Mutations in a minibinder directed at a SnoaL-like domain-containing protein

The binder covered a largely aromatic surface of its target, a SnoaL-like domain-containing protein, where tryptophans from helices, a strand and a loop lay within a polar and charged rim. The structures were computed rather than measured, and every effect on binding was likewise inferred from a model's assessment of the predicted interface.

Target sequence: MKLTRNEIKQLLRGWNHAWARHDLDMVMTFFHDDIFFENWTGACIKGVKALRKAWEPWFINHGNFRFLEQETFIDEQHQKVLYRWVLEWPSTEPGFEDKQEIRKGVDVIHFQDGKIINKLTYTKTTIEIDDKRLPLHL

Starting binder, 76 residues: SDEDGFFSDEEIDAMADYFMKNMSRKEVKRLVRRLRRAMFERAFGGLGDDSDEAAAEAVDIMKLTQRLKKKLKEQQ

The binder's second helix placed F40 and F44 against the tryptophans, the following loop ran past target N39 and T41, and the third helix crossed target P57, I60 and N61. Each candidate was made from the baseline, meaning the best design up to that point.

1. E41A removed a second-helix glutamate that formed a salt bridge with target R103. This mutation in the binder was predicted to weaken binding greatly and was discarded. No reliable complex emerged, suggesting that the charge pair helped to position the helix, perhaps by offsetting repulsion between binder R37 and target R103.

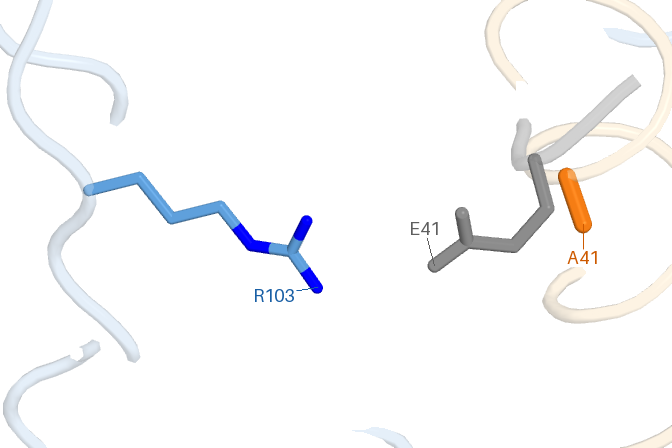
E41A beside target R103, with the old side chain in gray, the new one in orange and the target residue in blue. In every panel, a dashed line is a polar contact in that particular model; a bond that most other predictions lack is treated as absent in the text.

2. R37N, M39Y, G45S and K69T were combined. R37 had contacted target T92 and paired with E93, M39 had rested on target P57, W58 and N61, and G45 and K69 had only grazed the surface. In the prediction, the mutant looked like a large step backward and was dropped. Its placement was uncertain; a lost salt bridge or crowding by tyrosine could have contributed.

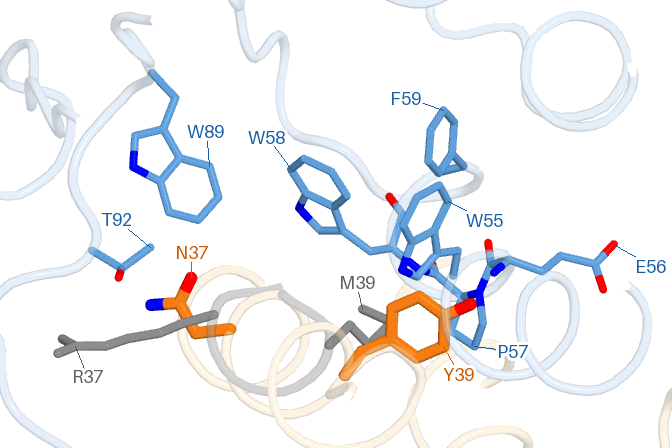
R37N and M39Y, overlaid on the earlier design's pose, near target P57, W58, W89 and T92.

3. R30E, R37L, L47V and K69G altered the arginine paired with target E93, the loop leucine lying on target T41, and the peripheral R30 and K69. Predicted affinity fell sharply, and the starting design remained the baseline. The model could not place this candidate with confidence. Loss of R37 was again a possible cause, although it was not isolated.

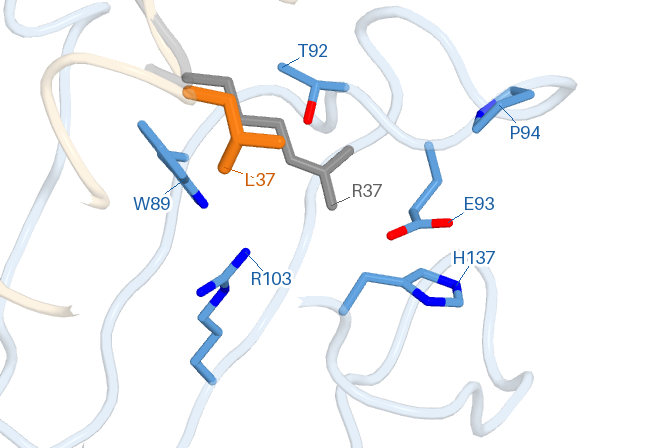
R37L near target W89, T92, E93 and R103.

4. V59Y replaced a third-helix valine that had no consistent contact with the target. The mutation was predicted to strengthen binding and entered the baseline. Y59 lay against target K53, E56 and P57 and hydrogen-bonded to E56, while binder A58 gained contact with P57. Tyrosine probably spanned a gap that valine could not, offering a ring for packing and a hydroxyl suited to the polar rim.

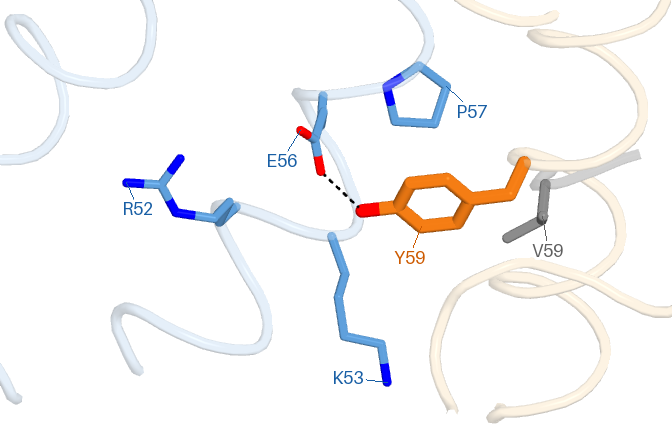
V59Y beside target R52, K53, E56 and P57.

5. F40W, F44Y, Y59Q and M62A changed both contacting helices. F40 had touched target W58, L87, W89 and R103, and F44 target W19, F37, W40, W55 and W58; Y59 and M62 had shared target P57. The modelled mutant appeared far worse and was rejected. It adopted no dependable pose, possibly because larger rings crowded the aromatic surface while the third helix lost packing.

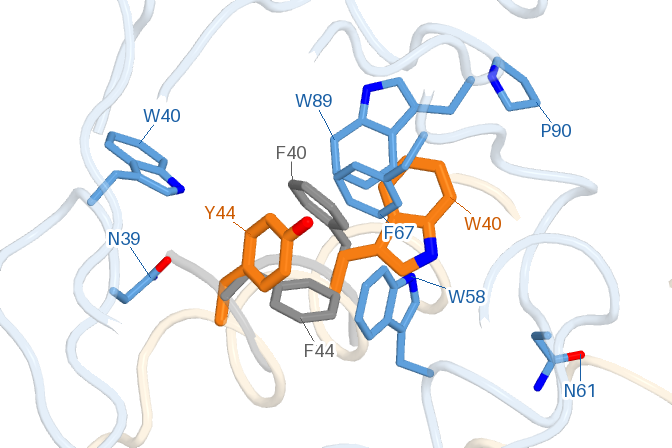
F44Y and F40W among target W40, W58, F67 and W89.

6. D4N neutralized an aspartate in the binder's N-terminal loop that had no regular partner. Computed affinity was about the same, and the baseline was kept. N4 brushed target K53, and binder R33 lost its packing on target T92, both apparently minor changes.

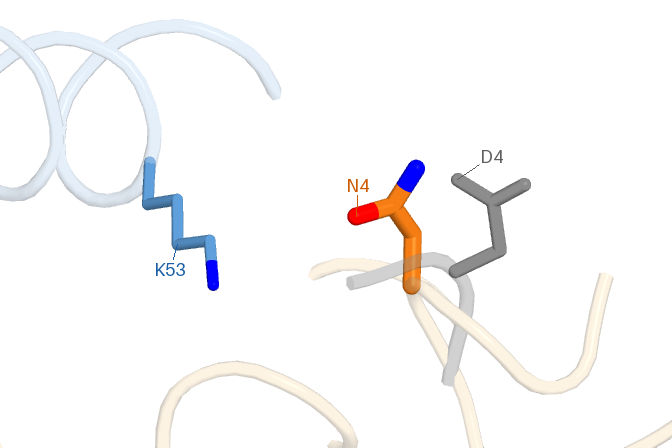
D4N near target K53.

7. Y59E exchanged the tyrosine lying on target K53, E56 and P57 for glutamate. The change was predicted to weaken binding, so tyrosine stayed. E59 made no lasting contact, and binder A58 lost contact with target P57. Removal of the ring was the likely cause, perhaps compounded by a negative charge near target E56.

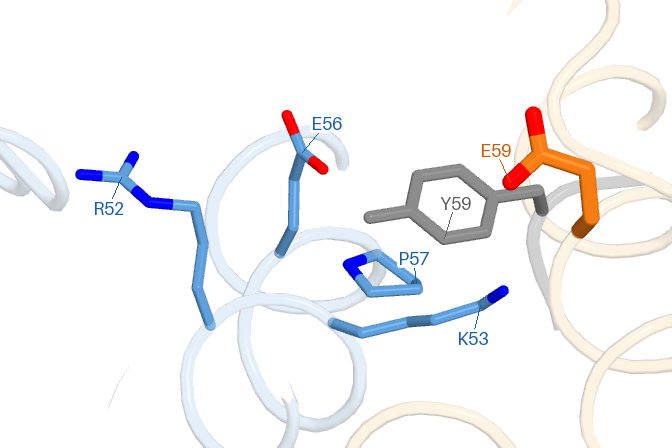
Y59E beside target R52, K53, E56 and P57.

8. F40Y added a hydroxyl to the ring seated against target W58, L87, W89 and R103. The mutant looked like a major setback in the model and was not retained. No convincing complex was found. This mostly nonpolar site may have offered neither room nor a hydrogen-bonding partner for the hydroxyl.

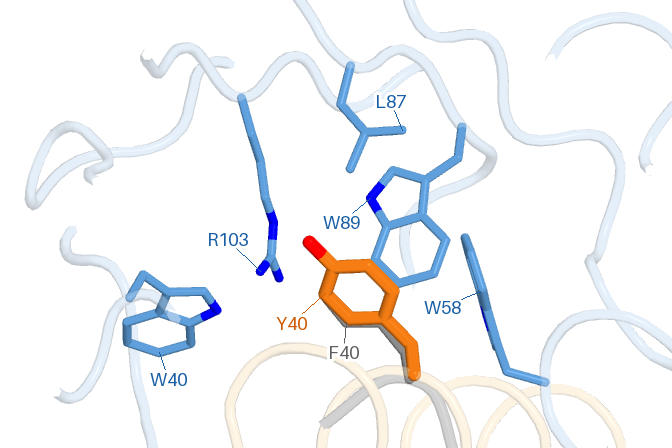
F40Y among target W40, W58, L87, W89 and R103.

9. A43V, F44M, Y59E and M62F altered the alanine against target W55, the phenylalanine among the target's tryptophans, and the third-helix residues flanking target P57. Predicted affinity dropped steeply, and the candidate was discarded. Its binding mode was unresolved. Y59E alone had been less damaging, which implicated at least one of the other mutations.

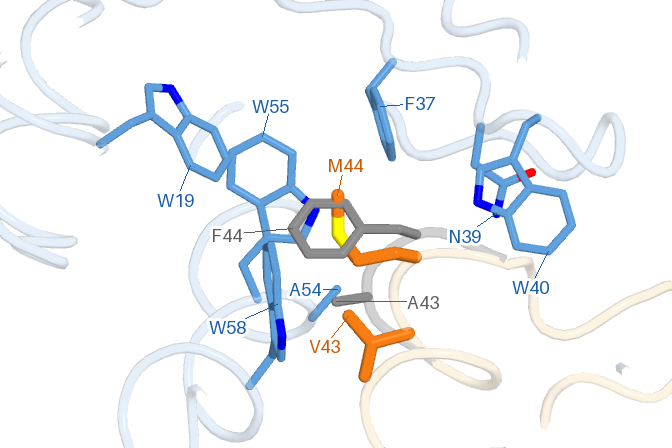
F44M and A43V among target W19, W40, W55 and W58.

10. D2S, G5S, R36Q and G48A were introduced together. R36 had lain against target N61, H62 and G63, G48 had skimmed target A43, and D2 and G5 had no stable contacts. The set was predicted to strengthen binding greatly and became the baseline. Q36 hydrogen-bonded to target N61 and still touched G63, while the other mutated sites gained no contacts. Binder R37 acquired packing on target W89 and a salt bridge with E101, and binder F40 reached target F65, although some contacts with target T92 and E97 were lost. The shorter, neutral glutamine may have let the helix settle more favorably, but no mutation could be credited individually.

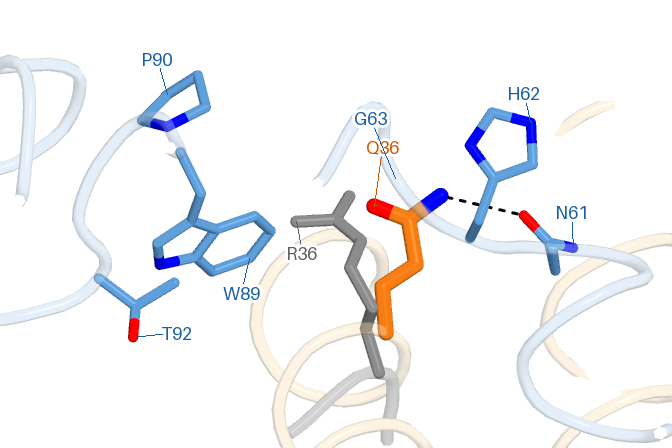
R36Q near target N61, H62, G63 and P90.

11. D4N was tested on the new baseline, where D4 formed a salt bridge with target K53. The modelled mutant seemed neither better nor worse and was not adopted. N4 kept only a glancing contact with K53, suggesting that this peripheral salt bridge contributed little.

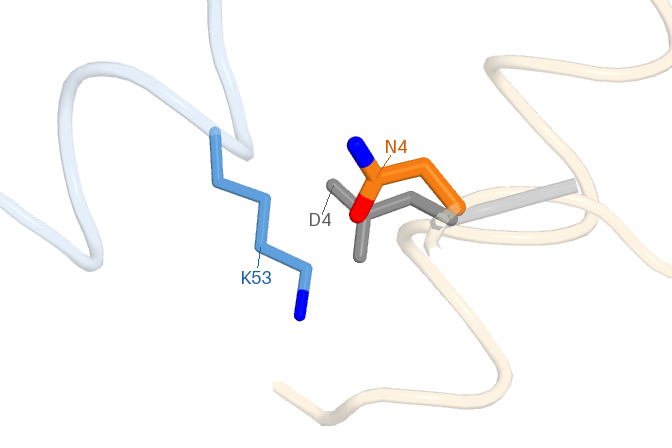
D4N beside target K53.

12. A55I enlarged a third-helix residue resting on target K53. Expected affinity was essentially unchanged, and alanine was kept. I55 touched the same lysine, whose flexibility probably accommodated it. In the binder's loop, G46 lost its hydrogen bonds to target N39 and T41 and L47 left T41, while a new backbone bond from G45 to N39 may have compensated.

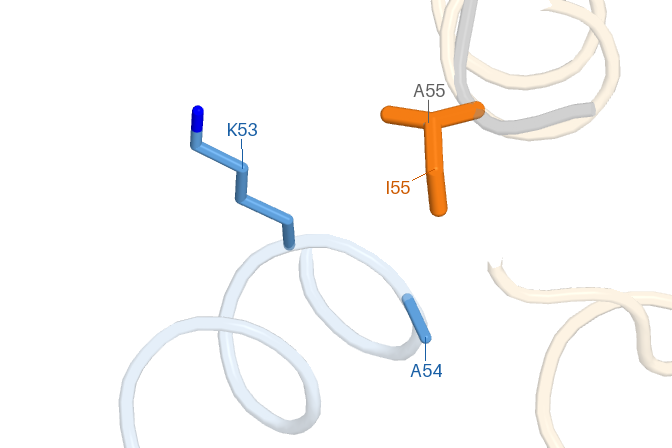
A55I beside target K53 and A54.

13. G45L, G46T, A48L and A58N mainly affected that loop. G45 had lightly touched target N39, W40 and T41, the G46 backbone had bonded to N39 and T41, A48 had grazed target A43, and A58 had met target P57. Together the mutations were predicted to weaken binding severely and were rejected. L45 reached target W40 and L138, but binder F40 exchanged target F65 and F67 for W89, and binder D49 lost its bond to the backbone of target C44. A bulkier loop may have displaced the adjoining helix.

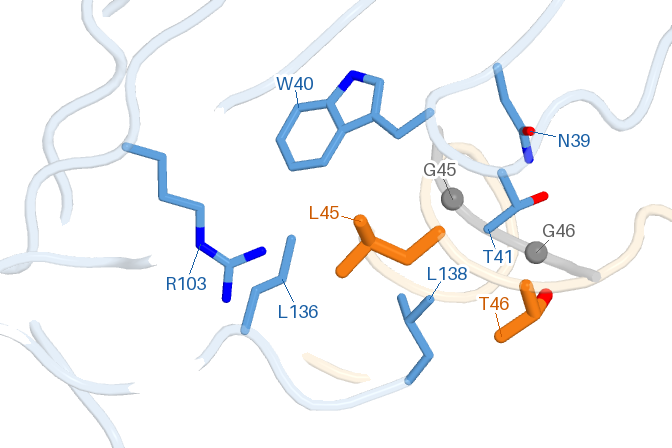
G45L and G46T near target N39, W40, T41 and L138.

14. S5G, S8T, D50G and Y59I changed two serines without regular contacts, an aspartate lying on target I45, and the tyrosine bonded to target E56. The mutant looked much poorer in the prediction and was set aside. G50 and I59 only brushed target I45 and P57, respectively, and binder D49 again lost its bond to target C44. Isoleucine, like valine, probably lacked tyrosine's reach, although its share of the loss was unknown.

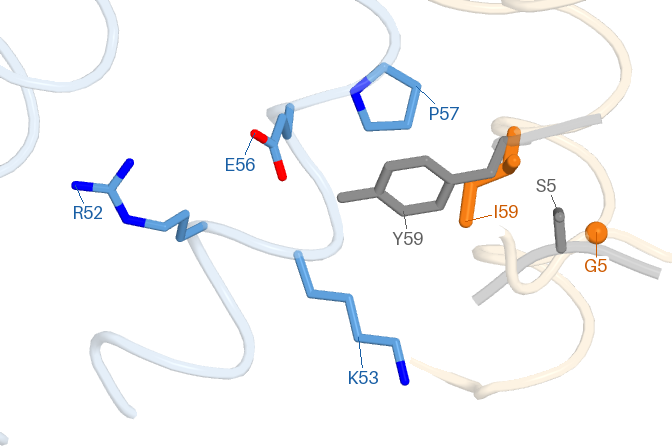
Y59I and S5G with target R52, K53, E56 and P57.

15. G45L alone added a side chain where glycine had skirted target N39, W40 and T41. Predicted affinity declined markedly, and glycine was retained. L45 packed against target W40 and L138 and made a backbone bond to T41, yet binder F40 lost target F65 and F67, and binder Q36 lost target G63. The leucine appeared to gain local contacts at the expense of the second helix's fit.

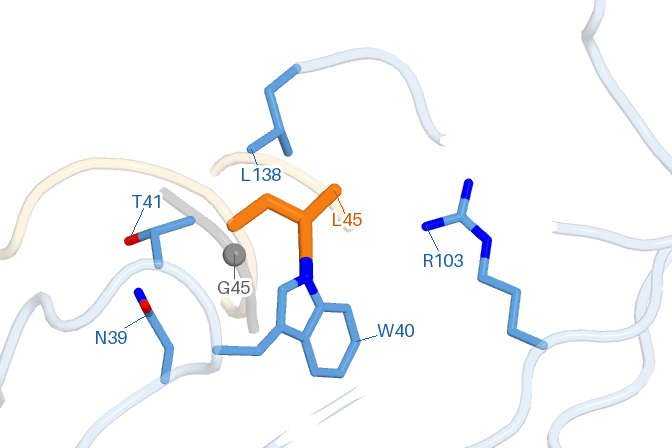
G45L near target N39, W40, T41 and L138.

16. Q36L, F44W, Y59H and M62I replaced the residues hydrogen-bonded to target N61 and E56, the ring among the target's tryptophans, and the methionine on target P57 and I60. The combination was predicted to weaken binding substantially and was discarded. No trustworthy pose remained to explain the result, though an oversized ring at position 44 and lost hydrogen bonds were plausible causes.

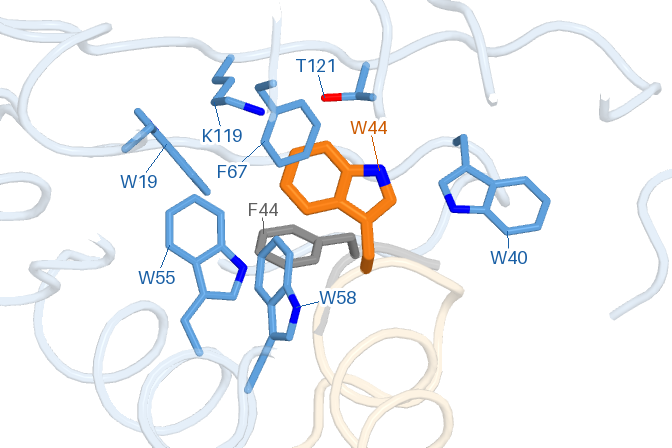
F44W among target W19, W40, W55 and W58.

17. F44N, G46A, L47V and A58T altered the ring contacting target W19, W40, W55 and W58, the loop along target N39 and T41, and the alanine on target P57. The modelled mutant was a large step backward and was not kept. N44 bonded through its backbone to target N39 but no longer reached W19 or W55. Binder A46 and V47 disengaged, and F40 again lost target F65 and F67. A small amide probably suited the aromatic site poorly, although the loop mutations could also have mattered.

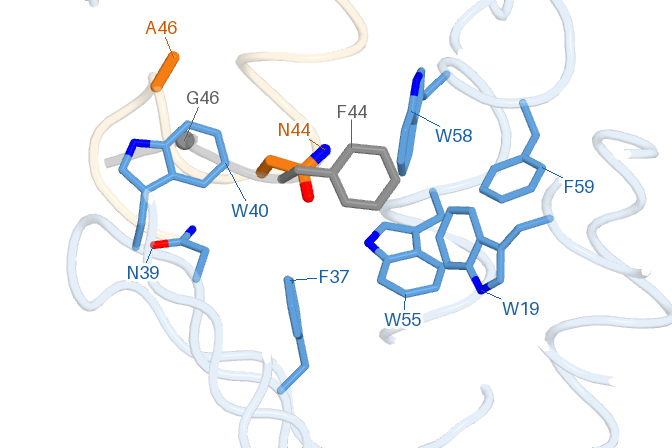
F44N and G46A near target W19, N39, W40, W55 and W58.

The best design overall was candidate 10, which carried D2S, G5S, R36Q, G48A and V59Y. Its interface was modelled with confidence, and it was predicted to bind far better than the starting design.

Final binder: SSEDSFFSDEEIDAMADYFMKNMSRKEVKRLVRRLQRAMFERAFGGLADDSDEAAAEAYDIMKLTQRLKKKLKEQQ

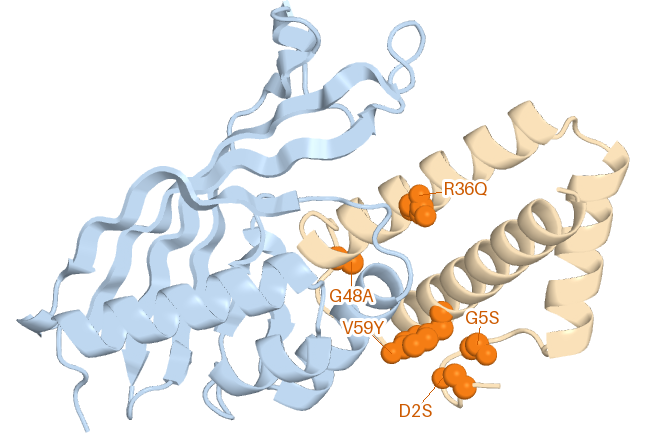
The final complex, with the target in pale blue, the binder in pale orange and the side chains that differ from the start as orange spheres.

Taken together, the predictions favored a binder that set phenylalanines at positions 40 and 44 against the target's tryptophans, paired E41 with target R103, and kept glycine at position 45. Single mutations supported F40, E41 and G45, whereas the case for F44 rested on its contacts and on combined mutations. At the rim, the predictions favored tyrosine at position 59, able both to pack along the target helix and to bond with its E56. Glutamine at position 36 near target N61, arginine at 37 near the target's glutamates, and methionines at 39 and 62 on target P57 also belonged to the preferred interface, although none was tested alone. D4N and A55I made little difference. The changes to avoid were a hydroxyl on the ring at position 40, loss of the acid at 41, bulk at 45, and short or acidic side chains at 59.